# Stepwise mutation of a nanobody against a DinB-like protein

Target, a bacterial DinB-like domain-containing protein: MSERQAFLSAWERETATTLKVLRAYPGAKEAMKPHDTCRSAKELAWTFAVEGVAGAAAVQGEFKFPPPNMPKMPENWQGTLGEVERAFKKMADEVRKVDDRQLSTTIKFYTAPKQLGDVRRQDFLWLMLNDMIHHRGQFSVYLRMAGGKVPSIYGPSKDEP

Starting nanobody (VHH): QVKLQQSGGGLVQPGGSLRLSCAASESISAAIDVGWYRQAPGNQRELVATIEMFFFPRYADSVKGRFTISRDNAKNTVYLQMNNLEPGDTAVYYCNLEMMFMFSGREAYWGQGTQVTVSS

Computed backbone of the complex, before any changes:
């Protein structure tokens, strides 16, 4: 299995899981925050769309950070879910169009404060996947606080034994 | 290490205006989120304004229409324009940046704080 194929398999599996968690969230509580300094549930969910858009741009090789032409965050929960679904699919579709040689070419990205380095497009894609999994973990806490049931992610949860 | 230097606070009468500045020691192009928070004595720090995911300004309900956040990537600076100030706006204001780095992921940086006092 090539690195591209391994990434695509992981991306499709993990985004399906993320959508499962997002769809379990009660949309009436889109504005809920665990603390005044935290993002709302809708704002945290929006990070998934940004991750997909940024990754798709990196695959295309015209990546600029921040991503150009990022759509506006929708006014409501259902619109936000729709944009997340579109961004996740767009990322997968772009990865299908390229090969491992194209993903081995580099973009410039920060590796530390004041340190702009050459980063493979494939490495940036792994960063977006890792960032998505991290945010999904945070969102599962929001879901539990909002009175929703946390789905099984990597095995049984308290809510899905 | 990213350092944030704040300026522009002070004492102002109700209805007055102030502009807060937050200058970063390096490029803020990788700052996914930038924001302003405030803390009055005895209270928790609360969100005032952010530019989230690079582009999307968001404001606390208490400041909507009166405050404007902006970022100038060329000057590595974040601003908060505060108009029609009220005594309830009295607080220490903190700027915040959330930076994305390839190997450490997301890192948050805070300014030193700037006192804003609106006399009543």
């Amino acid at each position: 299995m090539s690195e591209r194929q391994a990434f695509l398999s992981a991306w499709e599996r993990e985004t399906a899981t993320t959508l499962k968690v997002l769809r379990a969230y009660p949309g009436a509580k889109e504005a809920m925050k665990p603390h005044d300094t935290c993002r709302s549930a809708k704002e945290l969910a929006w990070t998934f769309a940004v991750e997909g858009v940024a990754g798709a741009a990196a695959v295309q090789g015209e990546f600029k950070f921040p991503p150009p032409n990022m759509p506006k965050m929708p006014e409501n929960w259902q619109g936000t879910l729709g944009e997340v679904e579109r961004a996740f699919k767009k990322m997968a579709d772009e990865v299908r169009k390229v090969d491992d040689r194209q993903l081995s070419t580099t973009i410039k990205f920060y590796t530390a404060p004041k340190q702009l380095g050459d980063v493979r497009r494939q490495d940036f894609l792994w960063l977006m996947l890792n960032d998505m999994i991290h945010h999904r973990g945070q969102f599962s806490v929001y879901l539990r606080m909002a009175g929703g049931k946390v789905p099984s992610i990597y095995g049984p949860s308290k809510d899905e034994p | 290490q990213v350092k944030l230097q704040q300026s522009g606070g002070g004492l102002v009468q109700p209805g007055g205006s102030l502009r807060l500045s937050c200058a970063a020691s390096e490029s803020i192009s990788a700052a996914i989120d930038v924001g302003w928070y405030r803390q009055a004595p005895g209270n928790q720090r609360e969100l005032v304004a952010t530019i989230e995911m690079f582009f999307f300004p968001r404001y606390a309900d208490s400041v909507k229409g009166r405050f404007t956040i902006s970022r100038d990537n060329a000057k590595n600076t974040v601003y908060l324009q505060m108009n029609n100030l009220e005594p309830g706006d009295t607080a220490v204001y903190y700027c915040n940046l959330e930076m994305m780095f390839m190997f450490s992921g997301r890192e948050a940086y805070w300014g030193q704080g700037t006192q804003v006092t609106v006399s009543s």

The site spans helices, strands and loops. Nanobody CDR3 lies along the target's F109–P113 segment and reaches helical L127 and D131. CDR2 meets target E43, T47, V50 and the F65–M70 loop, while CDR1 touches target Y110, P113 and K114. Numbering is sequential along each chain and follows no antibody scheme.

All structures and binding effects are model predictions, and experiments might show otherwise. Each candidate carries mutations in the nanobody and is compared with the parent, the best design so far.

## 1. F54L + M100Q

This pair is predicted to be harmful. In the parent, F54 rests against target F65 and P66, and M100 against target F109, L127 and M128. The candidate has no reliable docked arrangement. A smaller side chain at 54 and a polar amide at 100 may each suit these greasy surfaces poorly. The parent stays.

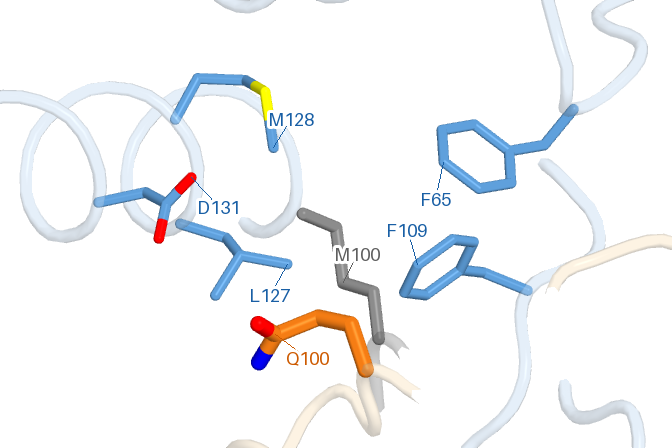
M100Q near target F109, L127 and M128, with the old side chain gray, the new one orange and target residues blue. These views use one predicted model apiece and draw its polar contacts as dashes; the text counts only contacts that most of the models share.

## 2. M102V + F103W

The mutations are predicted to be harmless but bring no advantage, so neither is kept. V102 preserves the backbone hydrogen bond to target Y110 and contact with F109, T111 and V119, but falls short of target D123, F124 and L127. W103 adds target D123 to its T111 contact, perhaps compensating for valine's shorter reach.

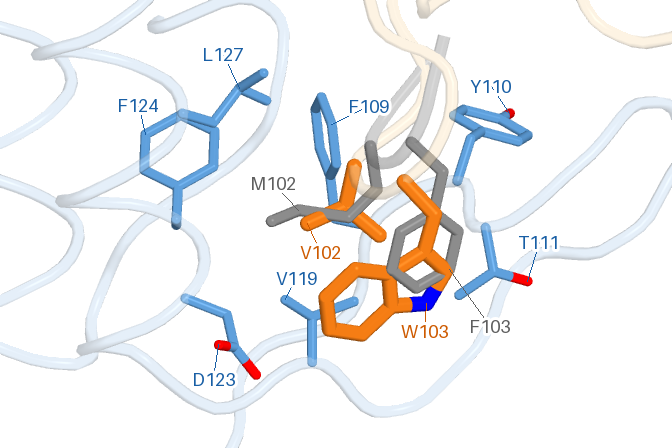
M102V + F103W beside target F109, T111, V119 and D123.

## 3. M102N + R106N

A large predicted loss follows, and the parent is retained. M102 had filled a mostly hydrophobic target pocket, and R106 had formed a salt bridge with target D131. No dependable pose emerges. The cost of burying a polar asparagine at 102 is a plausible cause, though the two effects cannot be separated.

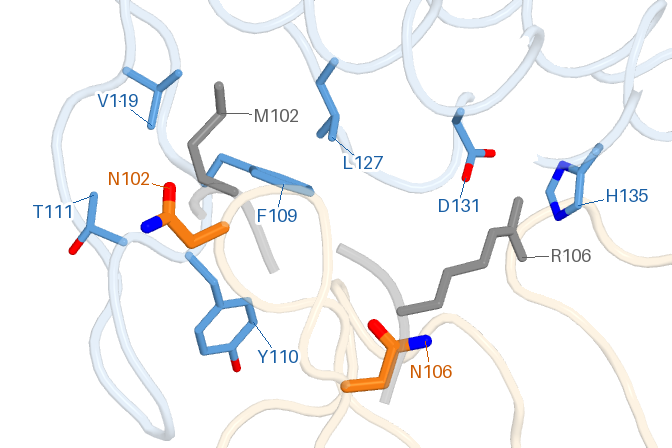
M102N + R106N with target F109, V119, L127 and D131.

## 4. M53L + S104R

This candidate outperforms in silico and becomes the parent. L53 keeps methionine's contacts with target T47 and V50 and adds W46, suggesting that a branched hydrocarbon fits this helix face. R104 only grazes target T111–P113, where serine had no stable contact. Nanobody E26 also gains a salt bridge to target K114.

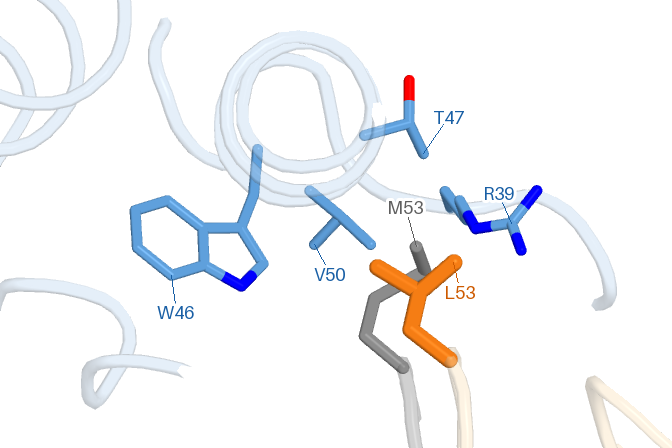
M53L against target W46, T47 and V50.

## 5. S29L + F103Y

The pair is predicted to be helpful and is carried forward. L29 touches target Y110, as serine did, and extends to P66. F103 had only brushed target D123, whereas Y103 lies against T111 and D123 and hydrogen-bonds to the aspartate, a natural partner for its hydroxyl. Nanobody R58 also gains a hydrogen bond to the backbone of target T37.

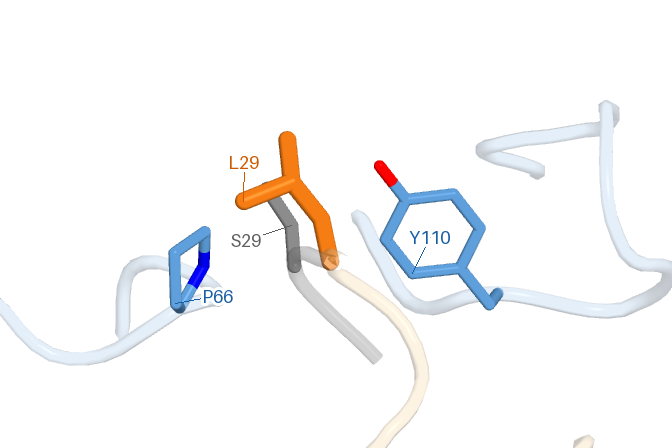
S29L beside target P66 and Y110.

## 6. Y59W + Y103L

The result is a predicted loss, leaving the parent in place. L103 contacts target T111 and forms a backbone hydrogen bond with it, but gives up target D123. Position 59 goes from skimming target K33 to having no stable contact, and nanobody R58 loses its bond to target T37. The missing tyrosine hydroxyl may contribute.

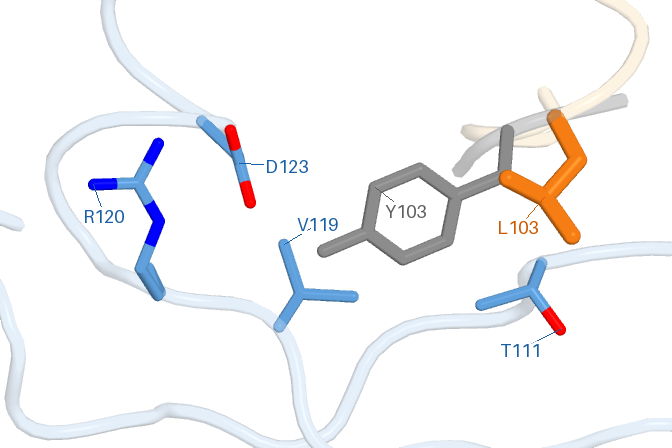
Y103L near target T111 and D123.

## 7. F54Q + Y103N

This combination underperforms in silico and is dropped. F54 had covered target F65, P66 and P67, but Q54 touches only F65, an amide probably being a poor substitute for a ring against prolines. N103 bonds through its backbone to target T111 yet loses D123. Polarity alone seems insufficient without tyrosine's length.

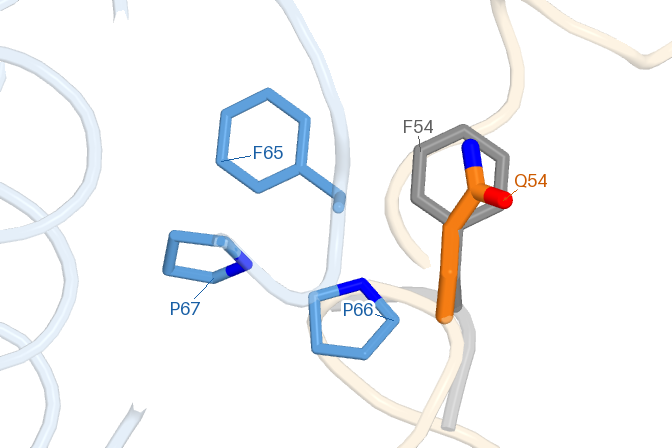
F54Q beside target F65, P66 and P67.

## 8. R58D + Y103N

These mutations are predicted to be very harmful, and the parent stands. R58 had hydrogen-bonded to the backbone of target T37 and C38 and formed a salt bridge with E43. Aspartate cannot donate those bonds and may repel the glutamate. With Y103's bond to target D123 also removed, the complex cannot be modelled with confidence.

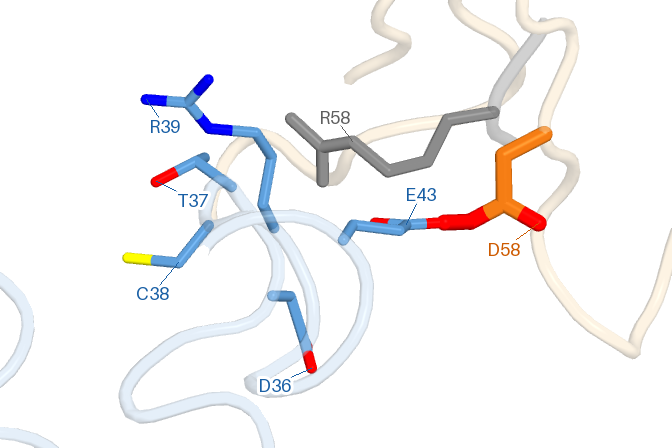
R58D near target T37, C38, R39 and E43.

## 9. Y103L + R106K

The candidate shows a predicted loss and is set aside. K106 maintains the salt bridge to target D131, while L103 again trades target D123 for a backbone bond to T111. Since the contact at 106 survives, position 103 is the likelier cause, although lost contacts at nanobody L29, F55 and R58 may matter too.

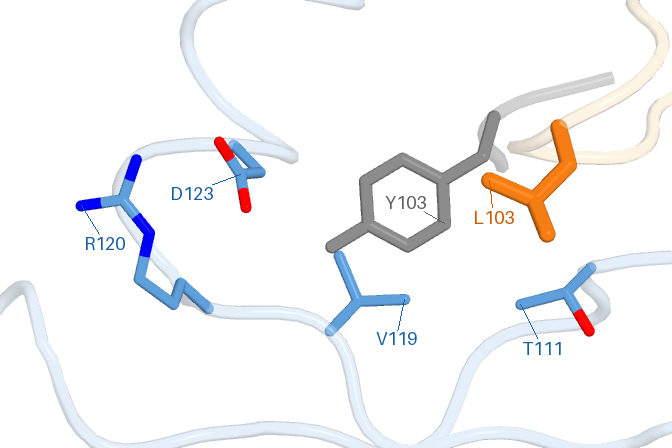
Y103L with target T111, V119, R120 and D123.

## 10. F55L + M102I

A predicted gain makes this the new parent. F55 had touched target P67 and M70, while L55 settles against target R39, E43, W46 and M73. I102 retains the backbone bond to target Y110 and the contacts with F109, V119, D123 and L127, and adds T111. Isoleucine's β-branching may suit this strand-like pairing, with more reach than valine.

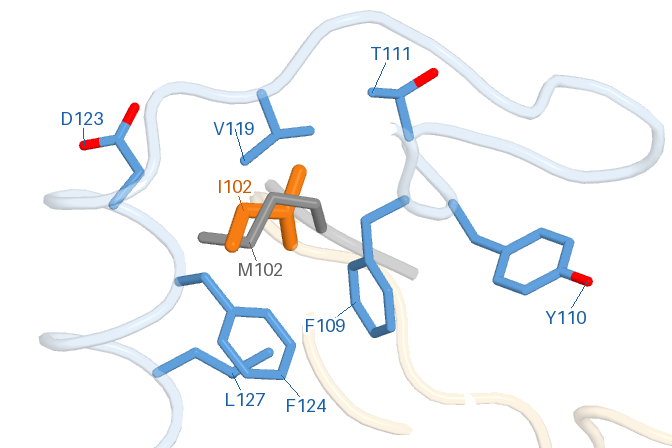
M102I among target F109, Y110, T111, V119 and L127.

## 11. E26Y + M100G

This pair underperforms severely in silico and is discarded. E26 had lain against target P113 and K114, hydrogen-bonding to the K114 backbone, and M100 had covered target F109 and L127. The new pose is too uncertain to interpret. Glycine removes a hydrophobic side chain and may loosen CDR3, but tyrosine's share is unknown.

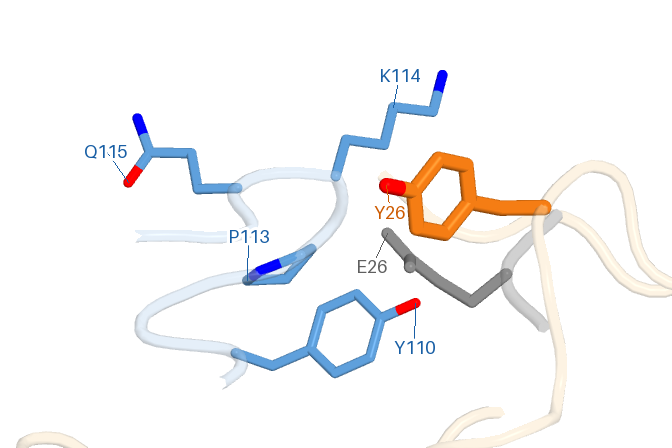
E26Y near target P113 and K114.

## 12. L55R + R58S

The predicted loss is large, so the parent is unchanged. R55 keeps much of leucine's footprint and hydrogen-bonds to target T47 and the E43 backbone, but brings a positive charge close to target R39. S58 bonds to target E43 while abandoning T37, C38 and R39. The new bonds apparently cannot offset the repulsion and the lost hold on this loop.

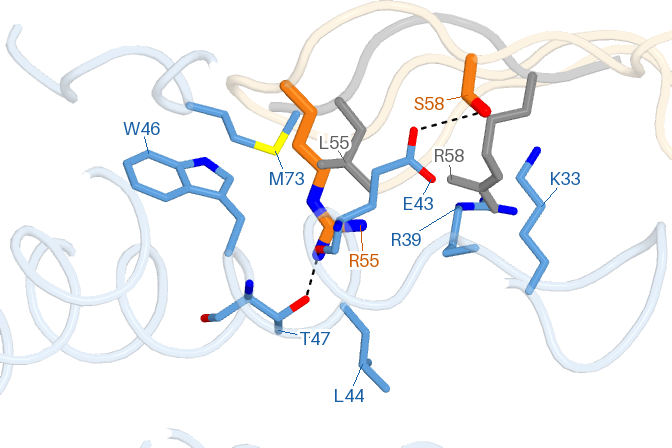
L55R + R58S with target R39, E43, W46 and T47.

## 13. E26W + F101Y

These mutations are predicted to be helpful, and both are kept. W26 lies against target K114, losing glutamate's backbone bond and P113 contact. Y101 covers target Y110–P113 just as phenylalanine did. Nanobody V2 newly touches target K114, and R104 closes on target A112. An indole can pack well along a lysine, but these modest changes do not clearly explain the gain.

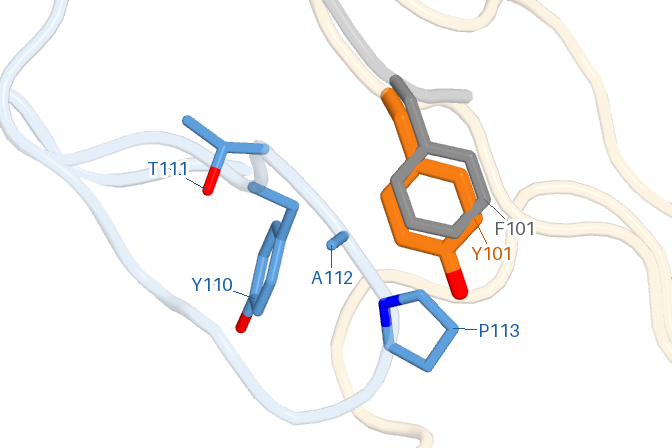
F101Y along target Y110, T111, A112 and P113.

## 14. F54W + R106Y

The candidate underperforms in silico and is not adopted. The pose shifts, with W54 keeping target P66 and P67 and gaining F65, but losing V50 and M70. Nanobody A30 and I32 lose target F65, hinting that the larger ring crowds them out. Y106 replaces the salt bridge to target D131 with packing and a hydrogen bond.

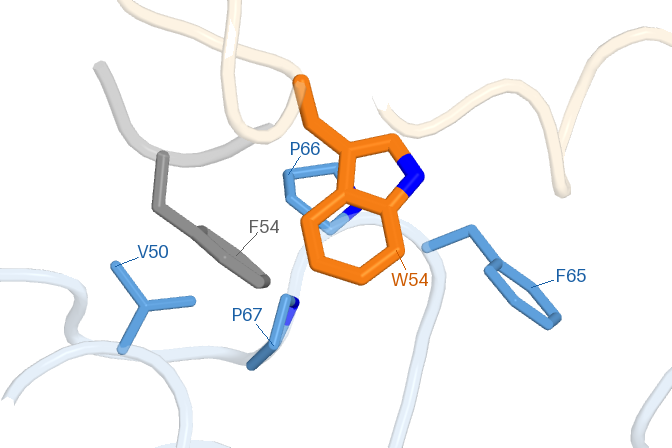
F54W near target V50, F65, P66 and P67, with the old nanobody laid onto the new pose.

## 15. R58W + Y103S

A heavy predicted loss keeps the parent in place. R58 had held the target's T37–R39 loop, and Y103 had bonded to target D123. No trustworthy pose remains. Tryptophan lacks arginine's flexibility and charge, and serine's hydroxyl probably lies too near the backbone to reach the aspartate.

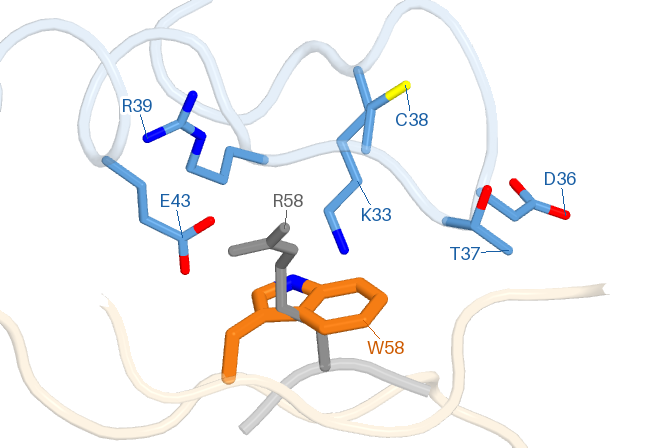
R58W near target T37, C38, R39 and E43.

## 16. R58V + Y103I

This pair is predicted to be strongly harmful and is rejected. Neither hydrocarbon side chain can make its predecessor's hydrogen bond, from R58 to the target T37 backbone or from Y103 to target D123. The nanobody's placement becomes uncertain, consistent with the removal of polar anchors in both CDR2 and CDR3.

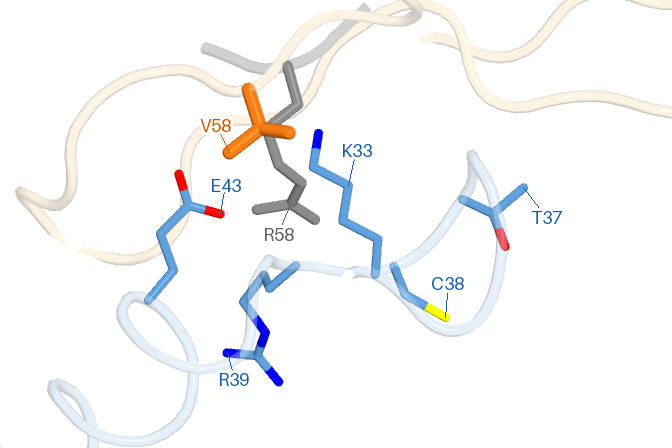
R58V beside target T37, C38 and R39.

## 17. A30N + R106M

The outcome is a predicted gain, and the candidate replaces the parent. N30 keeps alanine's contact with target Y110 but loses F65. M106 gives up the salt bridge to target D131 and has no stable partner. Elsewhere, nanobody W26 gains target P113, L29 regains P66, and Y103 regains T111. The mutated residues' own contacts do not explain the result, though the salt bridge appears dispensable.

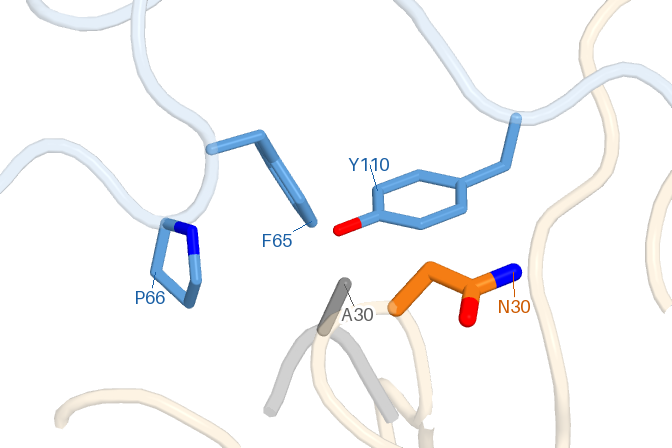
A30N near target F65, P66 and Y110.

## Final design

The best design is candidate 17: QVKLQQSGGGLVQPGGSLRLSCAASWSILNAIDVGWYRQAPGNQRELVATIELFLFPRYADSVKGRFTISRDNAKNTVYLQMNNLEPGDTAVYYCNLEMMYIYRGMEAYWGQGTQVTVSS

It carries E26W + S29L + A30N + M53L + F55L + F101Y + M102I + F103Y + S104R + R106M. It far outperforms the starting nanobody in silico, and its interface is modelled with confidence.

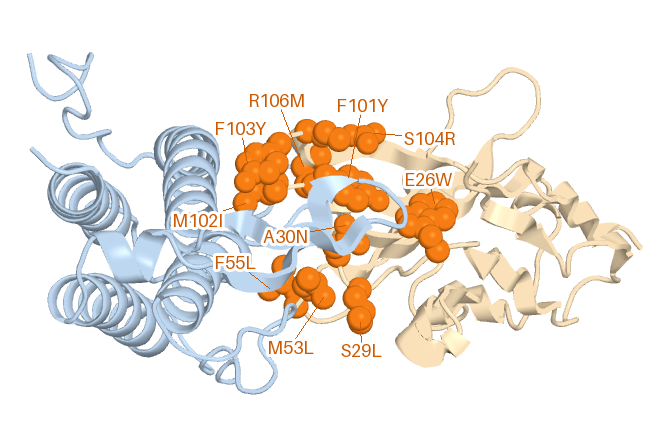
The final complex, with the target pale blue, the nanobody pale orange and side chains that differ from the start as orange spheres.

## What the target favors

Mutations came in pairs, so individual preferences are inferred. In CDR3, the predictions favor hydrophobic side chains against target F109, V119, F124 and L127, with methionine at nanobody position 100 and isoleucine at 102, whose backbone pairs with target Y110. They favor an aromatic ring at 101 along target Y110–P113, and tyrosine at 103 to reach target D123. A salt bridge from 106 to target D131 appears optional.

In CDR2, the predictions favor leucines at 53 and 55 around phenylalanine at 54, together covering the target's E43–V50 helix face and F65–M70 loop. Arginine at 58 holds the target T37 backbone, and every candidate replacing it suffers a large predicted loss. In CDR1, tryptophan at 26 and leucine at 29 accompany predicted gains and cover target P113, K114 and P66.

The predictions disfavor polar or absent side chains in place of M100, asparagine at 102, and the smaller, polar or bulkier replacements tried for F54. They also argue against a positive charge at 55 beside target R39, and against exchanging Y103 for a side chain that cannot reach target D123.